# Nanobody designs against a Thorarchaeota HTH domain-containing protein

The target is an HTH domain-containing protein from Candidatus Thorarchaeota.

Target sequence: MELDEIKTKTERELRYRRGRSRNYPRFKKLLAKYKEVGEPMSLEDVEKYMGVTHHTLRGYAKDLNMKMIIFTDEEGNRWLAFKEYPK

Starting nanobody, numbered sequentially along the chain: QVQLQESGGGLVQPGGSLRLSCAASGLSISGAIMSWYRQAPGKERELVATTYPFPGSTQYADSVKGRFTISRDNAKNTVSLQMNSLKPEDTAVYYCNLWKYVGGVQGDYWGQGTQVTVSS

The two are predicted to dock like this:
Amino acid sequence: MELDEIKTKTERELRYRRGRSRNYPRFKKLLAKYKEVGEPMSLEDVEKYMGVTHHTLRGYAKDLNMKMIIFTDEEGNRWLAFKEYPK
Amino acid sequence: QVQLQESGGGLVQPGGSLRLSCAASGLSISGAIMSWYRQAPGKERELVATTYPFPGSTQYADSVKGRFTISRDNAKNTVSLQMNSLKPEDTAVYYCNLWKYVGGVQGDYWGQGTQVTVSS
């Protein structure tokens, strides 16, 4: 590792914020769609749309005071629903 | 306009069975998270069982696992709770809950409750 390959704290924080900046607005649009339709969404399709796993999505939901619920139907398909935490 | 009507409560001896029913009107339960809660005198209301919008997608409180079965019938707009091997500690008022977003706004509806008494 060459000395000039060492990343500063600022450069790492900018990359983190840039990634969250793109994905967080996409998640808000997803959540708004869910609230409007009122039906569960395919977990696989949501992960493809967001480009992240459900672990990251759960973090976004928690930041918005939403509980993310994953459930499996009798055919083994996984689905996603959201519920607001009690205020 | 949305109403939940519970039925099937009563007095039963320990080891007995009861079947609770909850009929919804004014809103389809399709897509809704349906739950049964219970509240014993002097205690906080607790979650008993939940059925998610698809068949076979259920969760239970540890205290009722293997004894209670929640089921839903979207066509009849009803949810039921089969309670077997009842114990005195199951004595409570049982409430049906419907949770669903409607047009971007959360809907959180409750029935009036039905009394279950298990007397030794």

All structures and effects on binding described here are computed predictions, not measurements.

## 1. Q106L

With Q106L in CDR3, the modelled interaction gets weaker. In the starting design, binder Q106 lies against E84 on a target strand and hydrogen bonds to it. Leucine is similar in size but has no polar group to make that bond, which may explain the loss. The variant cannot be placed reliably on the target, so its contacts are unknown. The starting design remains the current lead.

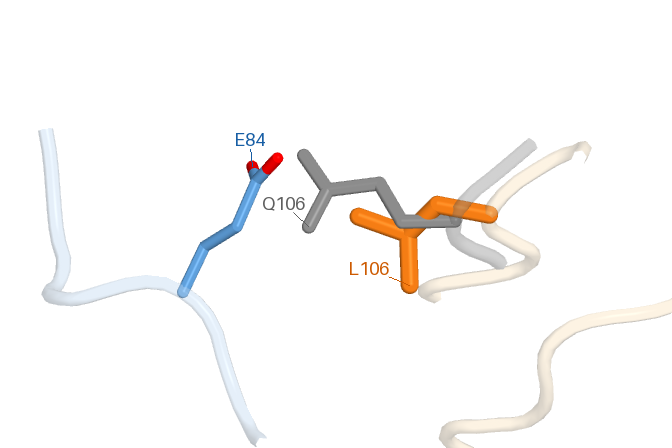
Q106L beside target E84, with the old side chain in gray, the new one in orange and the target in blue. Throughout, dashed lines are the polar contacts of just the one model drawn; the text goes by what most predictions agree on, which may be fewer bonds.

## 2. Y101S

Y101S, also in CDR3, is predicted to be harmful. Binder Y101 rests on target Y34, K35 and M66 and hydrogen bonds to E84, bridging a helix and the strands. Serine keeps a hydroxyl but probably lacks the reach and surface to span these residues. No dependable binding geometry emerges, and the edit is dropped.

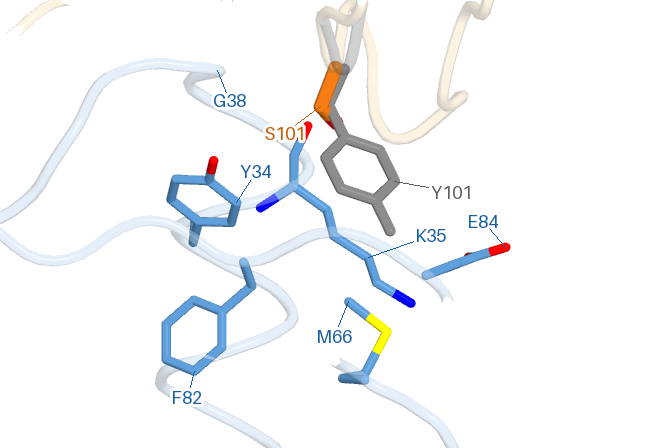
Y101S laid onto the earlier design's pose, among target Y34, K35, M66, F82 and E84.

## 3. Y52T

The CDR2 edit Y52T gives a poorer predicted binder. The ring of binder Y52 covers target I69 and F71, two hydrophobic strand residues. A short, branched threonine would probably leave much of that patch uncovered, although the modelled complex is too uncertain to show it. Tyrosine stays.

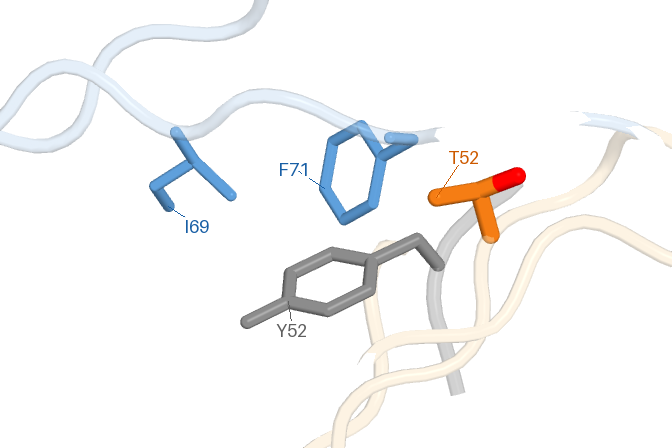
Y52T next to target I69 and F71.

## 4. G31F

G31F in CDR1 makes the modelled interaction much stronger. Binder G31 only grazes the target loop of G38, E39 and P40, whereas phenylalanine sits against E39 and P40. The ring appears to use surface that glycine leaves bare, since proline and the carbon portion of glutamate both suit nonpolar packing. Binder P55 also gains a backbone hydrogen bond with the backbone of target E74, which may contribute. This design becomes the current lead.

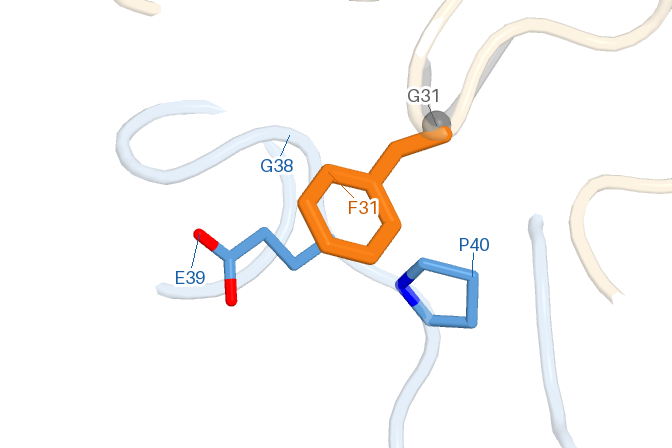
G31F at the target loop of G38, E39 and P40.

## 5. F31T and W99L

Together, F31T in CDR1 and W99L in CDR3 are far inferior to the current lead by the computed score. Binder T31 keeps target E39 but loses P40, while L99 keeps target K83 but loses F82. Elsewhere, binder I33 separates from target K83, and binder Y101 loses both its packing and its hydrogen bond with target E84.

Replacing two aromatic side chains with smaller ones seems to loosen the interface in several places. The cost cannot be divided between the edits, and neither is kept.

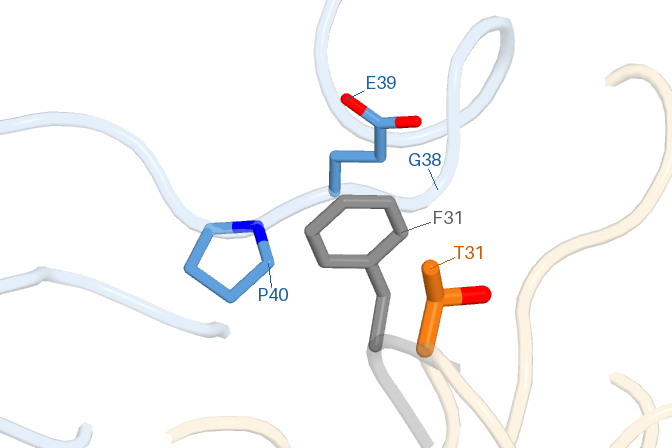
F31T, one of this design's two edits, beside target G38, E39 and P40.

## 6. P53A and Y101H

Pairing P53A in CDR2 with Y101H in CDR3 is predicted to be very harmful. In the current lead, binder P53 touches target P40 and F71, and binder Y101 spans target Y34, K35, M66 and E84. Alanine offers less surface than proline and frees the backbone, while histidine is shorter and more polar than tyrosine. Either change could be responsible, and the variant has no trustworthy placement to help tell them apart. Both are discarded.

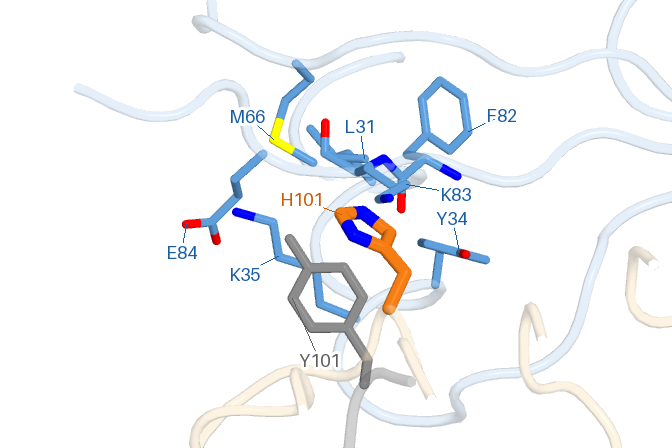
Y101H laid onto the earlier design's pose, near target Y34, K35, M66 and E84.

## 7. G103W

The modelled interaction gets much weaker with G103W in CDR3. Binder G103 only brushes K35 and E36 on the target helix, and tryptophan does no more despite its size. The contacts therefore do not explain the drop. One possibility is that the loop needs a backbone shape here that tryptophan adopts poorly. The current lead keeps glycine.

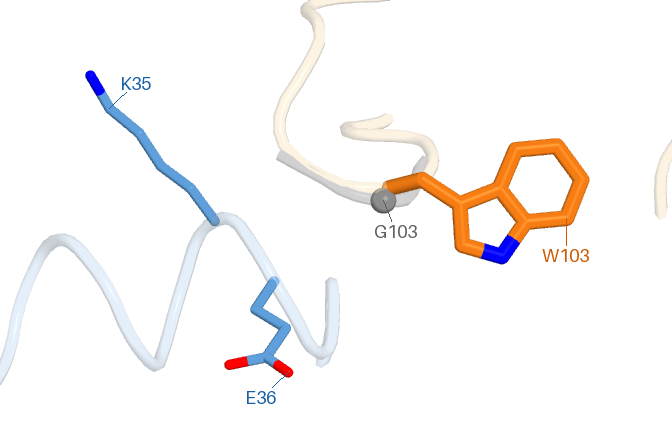
G103W near target K35 and E36.

## 8. F54W

F54W in CDR2 makes a poorer predicted binder. Binder F54 lies against target P40, F71 and W79, and tryptophan meets the same three residues. The larger ring gains no partner and may fit less comfortably among the target's own rings, though the contacts show no clear cause. The edit is not adopted.

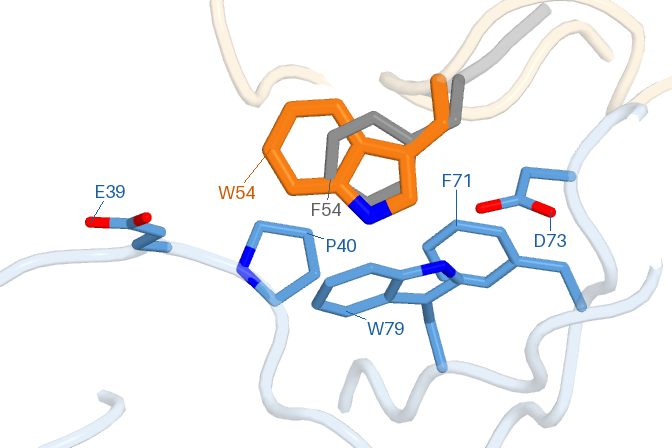
F54W among target P40, F71, D73 and W79.

## 9. F54L

F54L is predicted to be harmless, with no clear benefit. Binder L54 keeps target F71 and W79 but loses P40, and binder P55 no longer packs against target E74. Meanwhile, binder F31 extends to target V37 and G38, and binder G103 forms a backbone hydrogen bond with target E36.

These gains may offset the losses, and an aromatic ring appears optional at binder position 54. The current lead is unchanged.

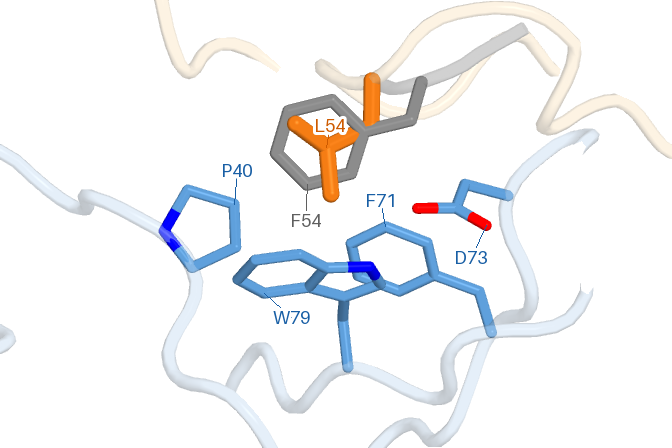
F54L with target P40, F71, D73 and W79.

## 10. W99F

W99F in CDR3 is superior by the computed score. Phenylalanine meets the same target strand residues as tryptophan, F82 and K83. Elsewhere, packing is lost between binder I33 and target K83, and between binder Y101 and target E84.

Nothing in these contacts accounts for an improvement. The smaller ring may simply sit more easily while still offering a flat face to the target. This design is now the current lead, carrying G31F and W99F.

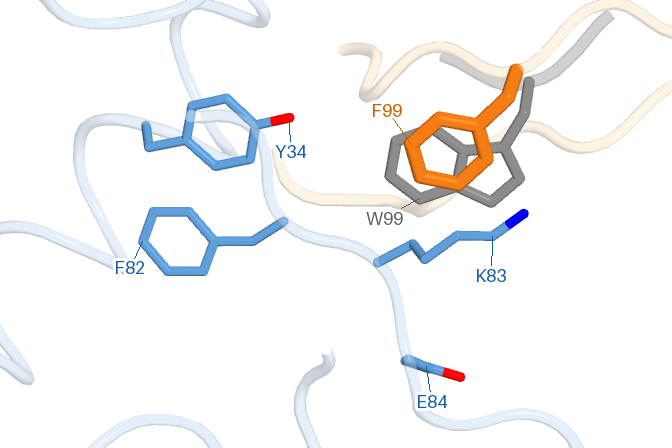
W99F near target Y34, F82, K83 and E84.

## 11. S57R

S57R in CDR2 yields a much poorer predicted binder. Binder S57 hydrogen bonds to the backbone of T72 on a target strand, a close approach that suits a small hydroxyl side chain. Arginine can donate hydrogen bonds too, but it is probably too long to make this one. The variant's position on the target is uncertain, and serine is retained.

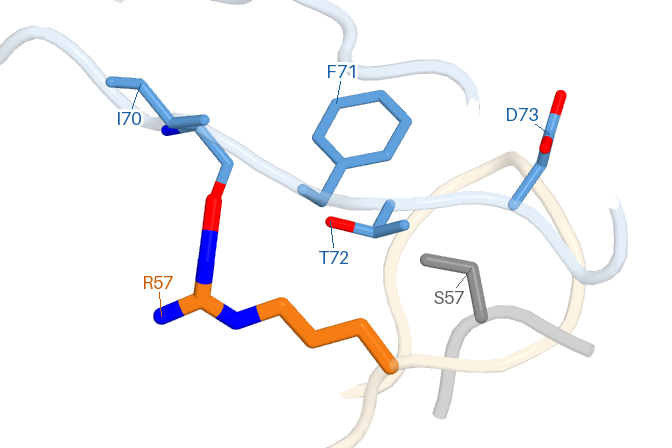
S57R alongside target I70, F71, T72 and D73.

## 12. G104S

The modelled interaction is essentially unchanged by G104S in CDR3. Binder G104 makes a backbone-to-backbone hydrogen bond with target K35. Serine preserves that bond and adds some packing against the same residue. There seems to be room for a small side chain, but the extra contact brings no evident reward, so the edit is not carried forward.

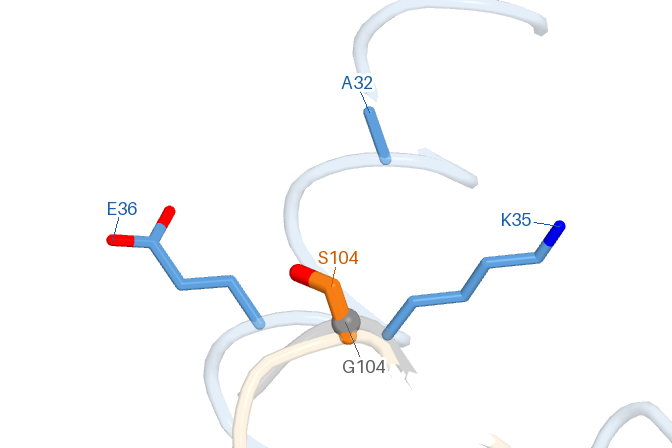
G104S beside target A32, K35 and E36.

## 13. Y52P

Y52P is predicted to be strongly harmful. It removes the binder ring that covers target I69 and F71, and it puts a second proline directly before binder P53, which may distort CDR2. As with threonine at this position, no reliable complex is predicted. Both results are consistent with a need for a broad side chain over this patch. The current lead stands.

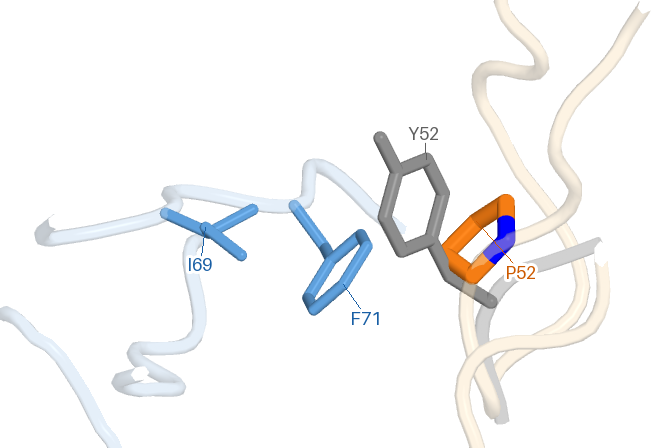
Y52P by target I69 and F71.

## 14. F54K and G103N

Combining F54K in CDR2 with G103N in CDR3 gives a better predicted binder. Binder K54 keeps the contacts with target P40, F71 and W79, plausibly through its long carbon chain. Binder N103 makes a backbone-to-backbone hydrogen bond with target E36, which glycine only skims. Binder F31 also reaches target V37 and G38, while binder F99 loses target F82.

Lysine can interact favorably with aromatic rings, and asparagine tolerates some backbone shapes typical of glycine. Neither edit is tested alone, however, so neither can take the credit. The E36 bond also appears with glycine in design 9, so it does not require asparagine. Both edits enter the current lead.

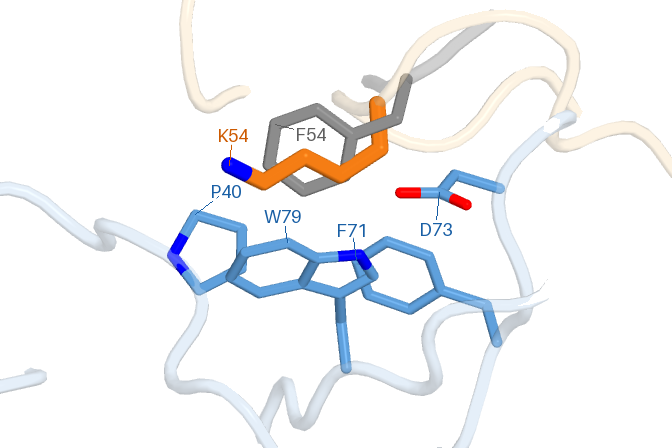
F54K, one of this design's two edits, among target P40, F71, D73 and W79.

## 15. Y52F

Y52F is about level with the current lead by the computed score. Binder F52 covers target I69 and F71 just as tyrosine does. Set beside the losses with threonine and proline, this suggests that the ring does the work and the hydroxyl is dispensable. With no gain, tyrosine remains.

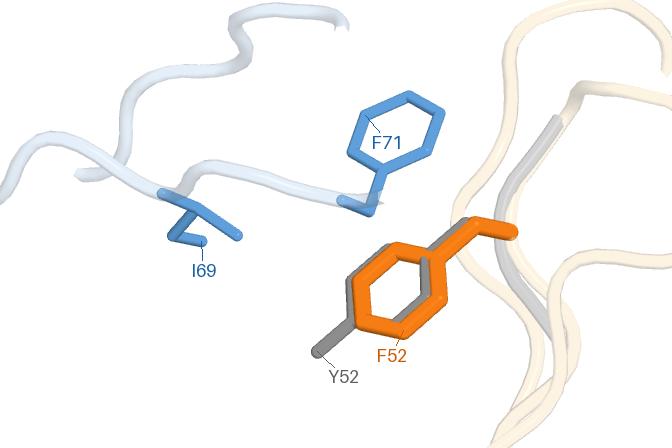
Y52F against target I69 and F71.

## 16. F31L

F31L leaves the modelled interaction about as strong as before. Binder F31 contacts target V37, G38, E39 and P40, while leucine keeps only V37 and E39. Binder S57 gains packing on target F71 as binder P53 loses it, and binder Y101 gives up both target M66 and its hydrogen bond to target E84.

The contacts do not explain why these losses cost so little. A sizeable nonpolar side chain may be enough at binder position 31. The edit is not kept.

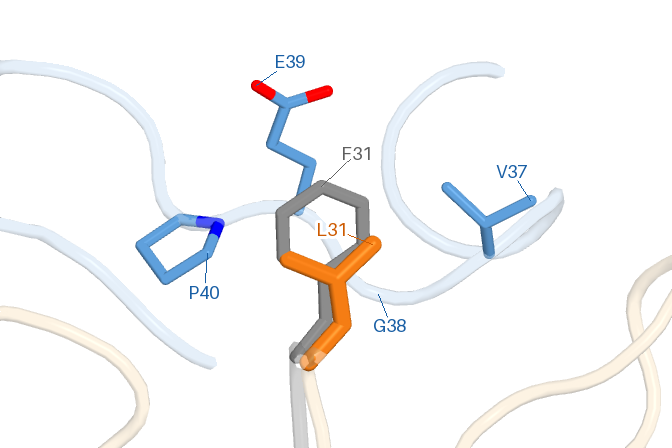
F31L beside target V37, G38, E39 and P40.

## The final design and what the target favors

Design 14 is the best overall, carrying G31F, F54K, W99F and G103N. It is a much better predicted binder than the starting nanobody, and its interface is modelled with confidence.

Final sequence: QVQLQESGGGLVQPGGSLRLSCAASGLSISFAIMSWYRQAPGKERELVATTYPKPGSTQYADSVKGRFTISRDNAKNTVSLQMNSLKPEDTAVYYCNLFKYVNGVQGDYWGQGTQVTVSS

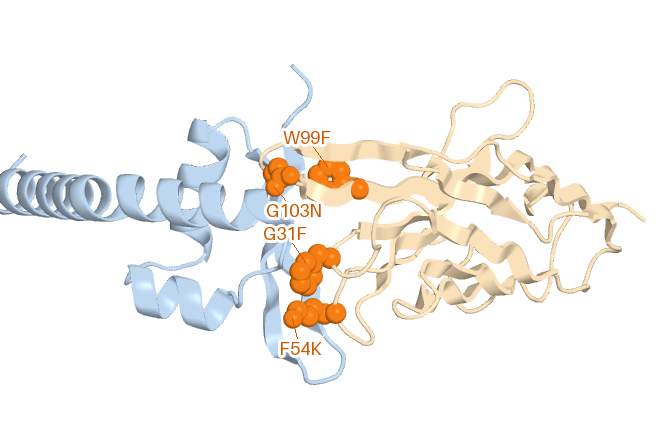
The final complex, with the target in pale blue, the binder in pale orange and the side chains that differ from the start as orange spheres.

The predictions favor nonpolar cover over two neighboring parts of the target. Its V37 to P40 stretch takes a sizeable hydrophobic side chain from binder position 31, where phenylalanine gives the largest single-edit gain and leucine later does about as well. Target I69 and F71 favor an aromatic ring at binder position 52, either tyrosine or phenylalanine. Next to these, binder P53 contacts target P40 and F71, and binder position 54 accepts phenylalanine, leucine or, alongside N103, lysine against target F71 and W79.

In CDR3, the predictions favor phenylalanine over tryptophan at binder position 99, near target K83, and tyrosine at 101, across target Y34, K35, M66 and E84. Polar contacts complete the modelled interface. Binder Q106 and S57 hydrogen bond to the backbones of target E84 and T72, respectively, and the binder backbone at 55, 103 and 104 bonds to that of target E74, E36 and K35. Glycine or serine suits binder position 104.

The predictions argue against tryptophan at binder positions 54 and 103, arginine at 57, leucine at 106, serine at 101, and threonine or proline at 52. The pairs F31T with W99L and P53A with Y101H are also best avoided, although their individual effects remain unresolved.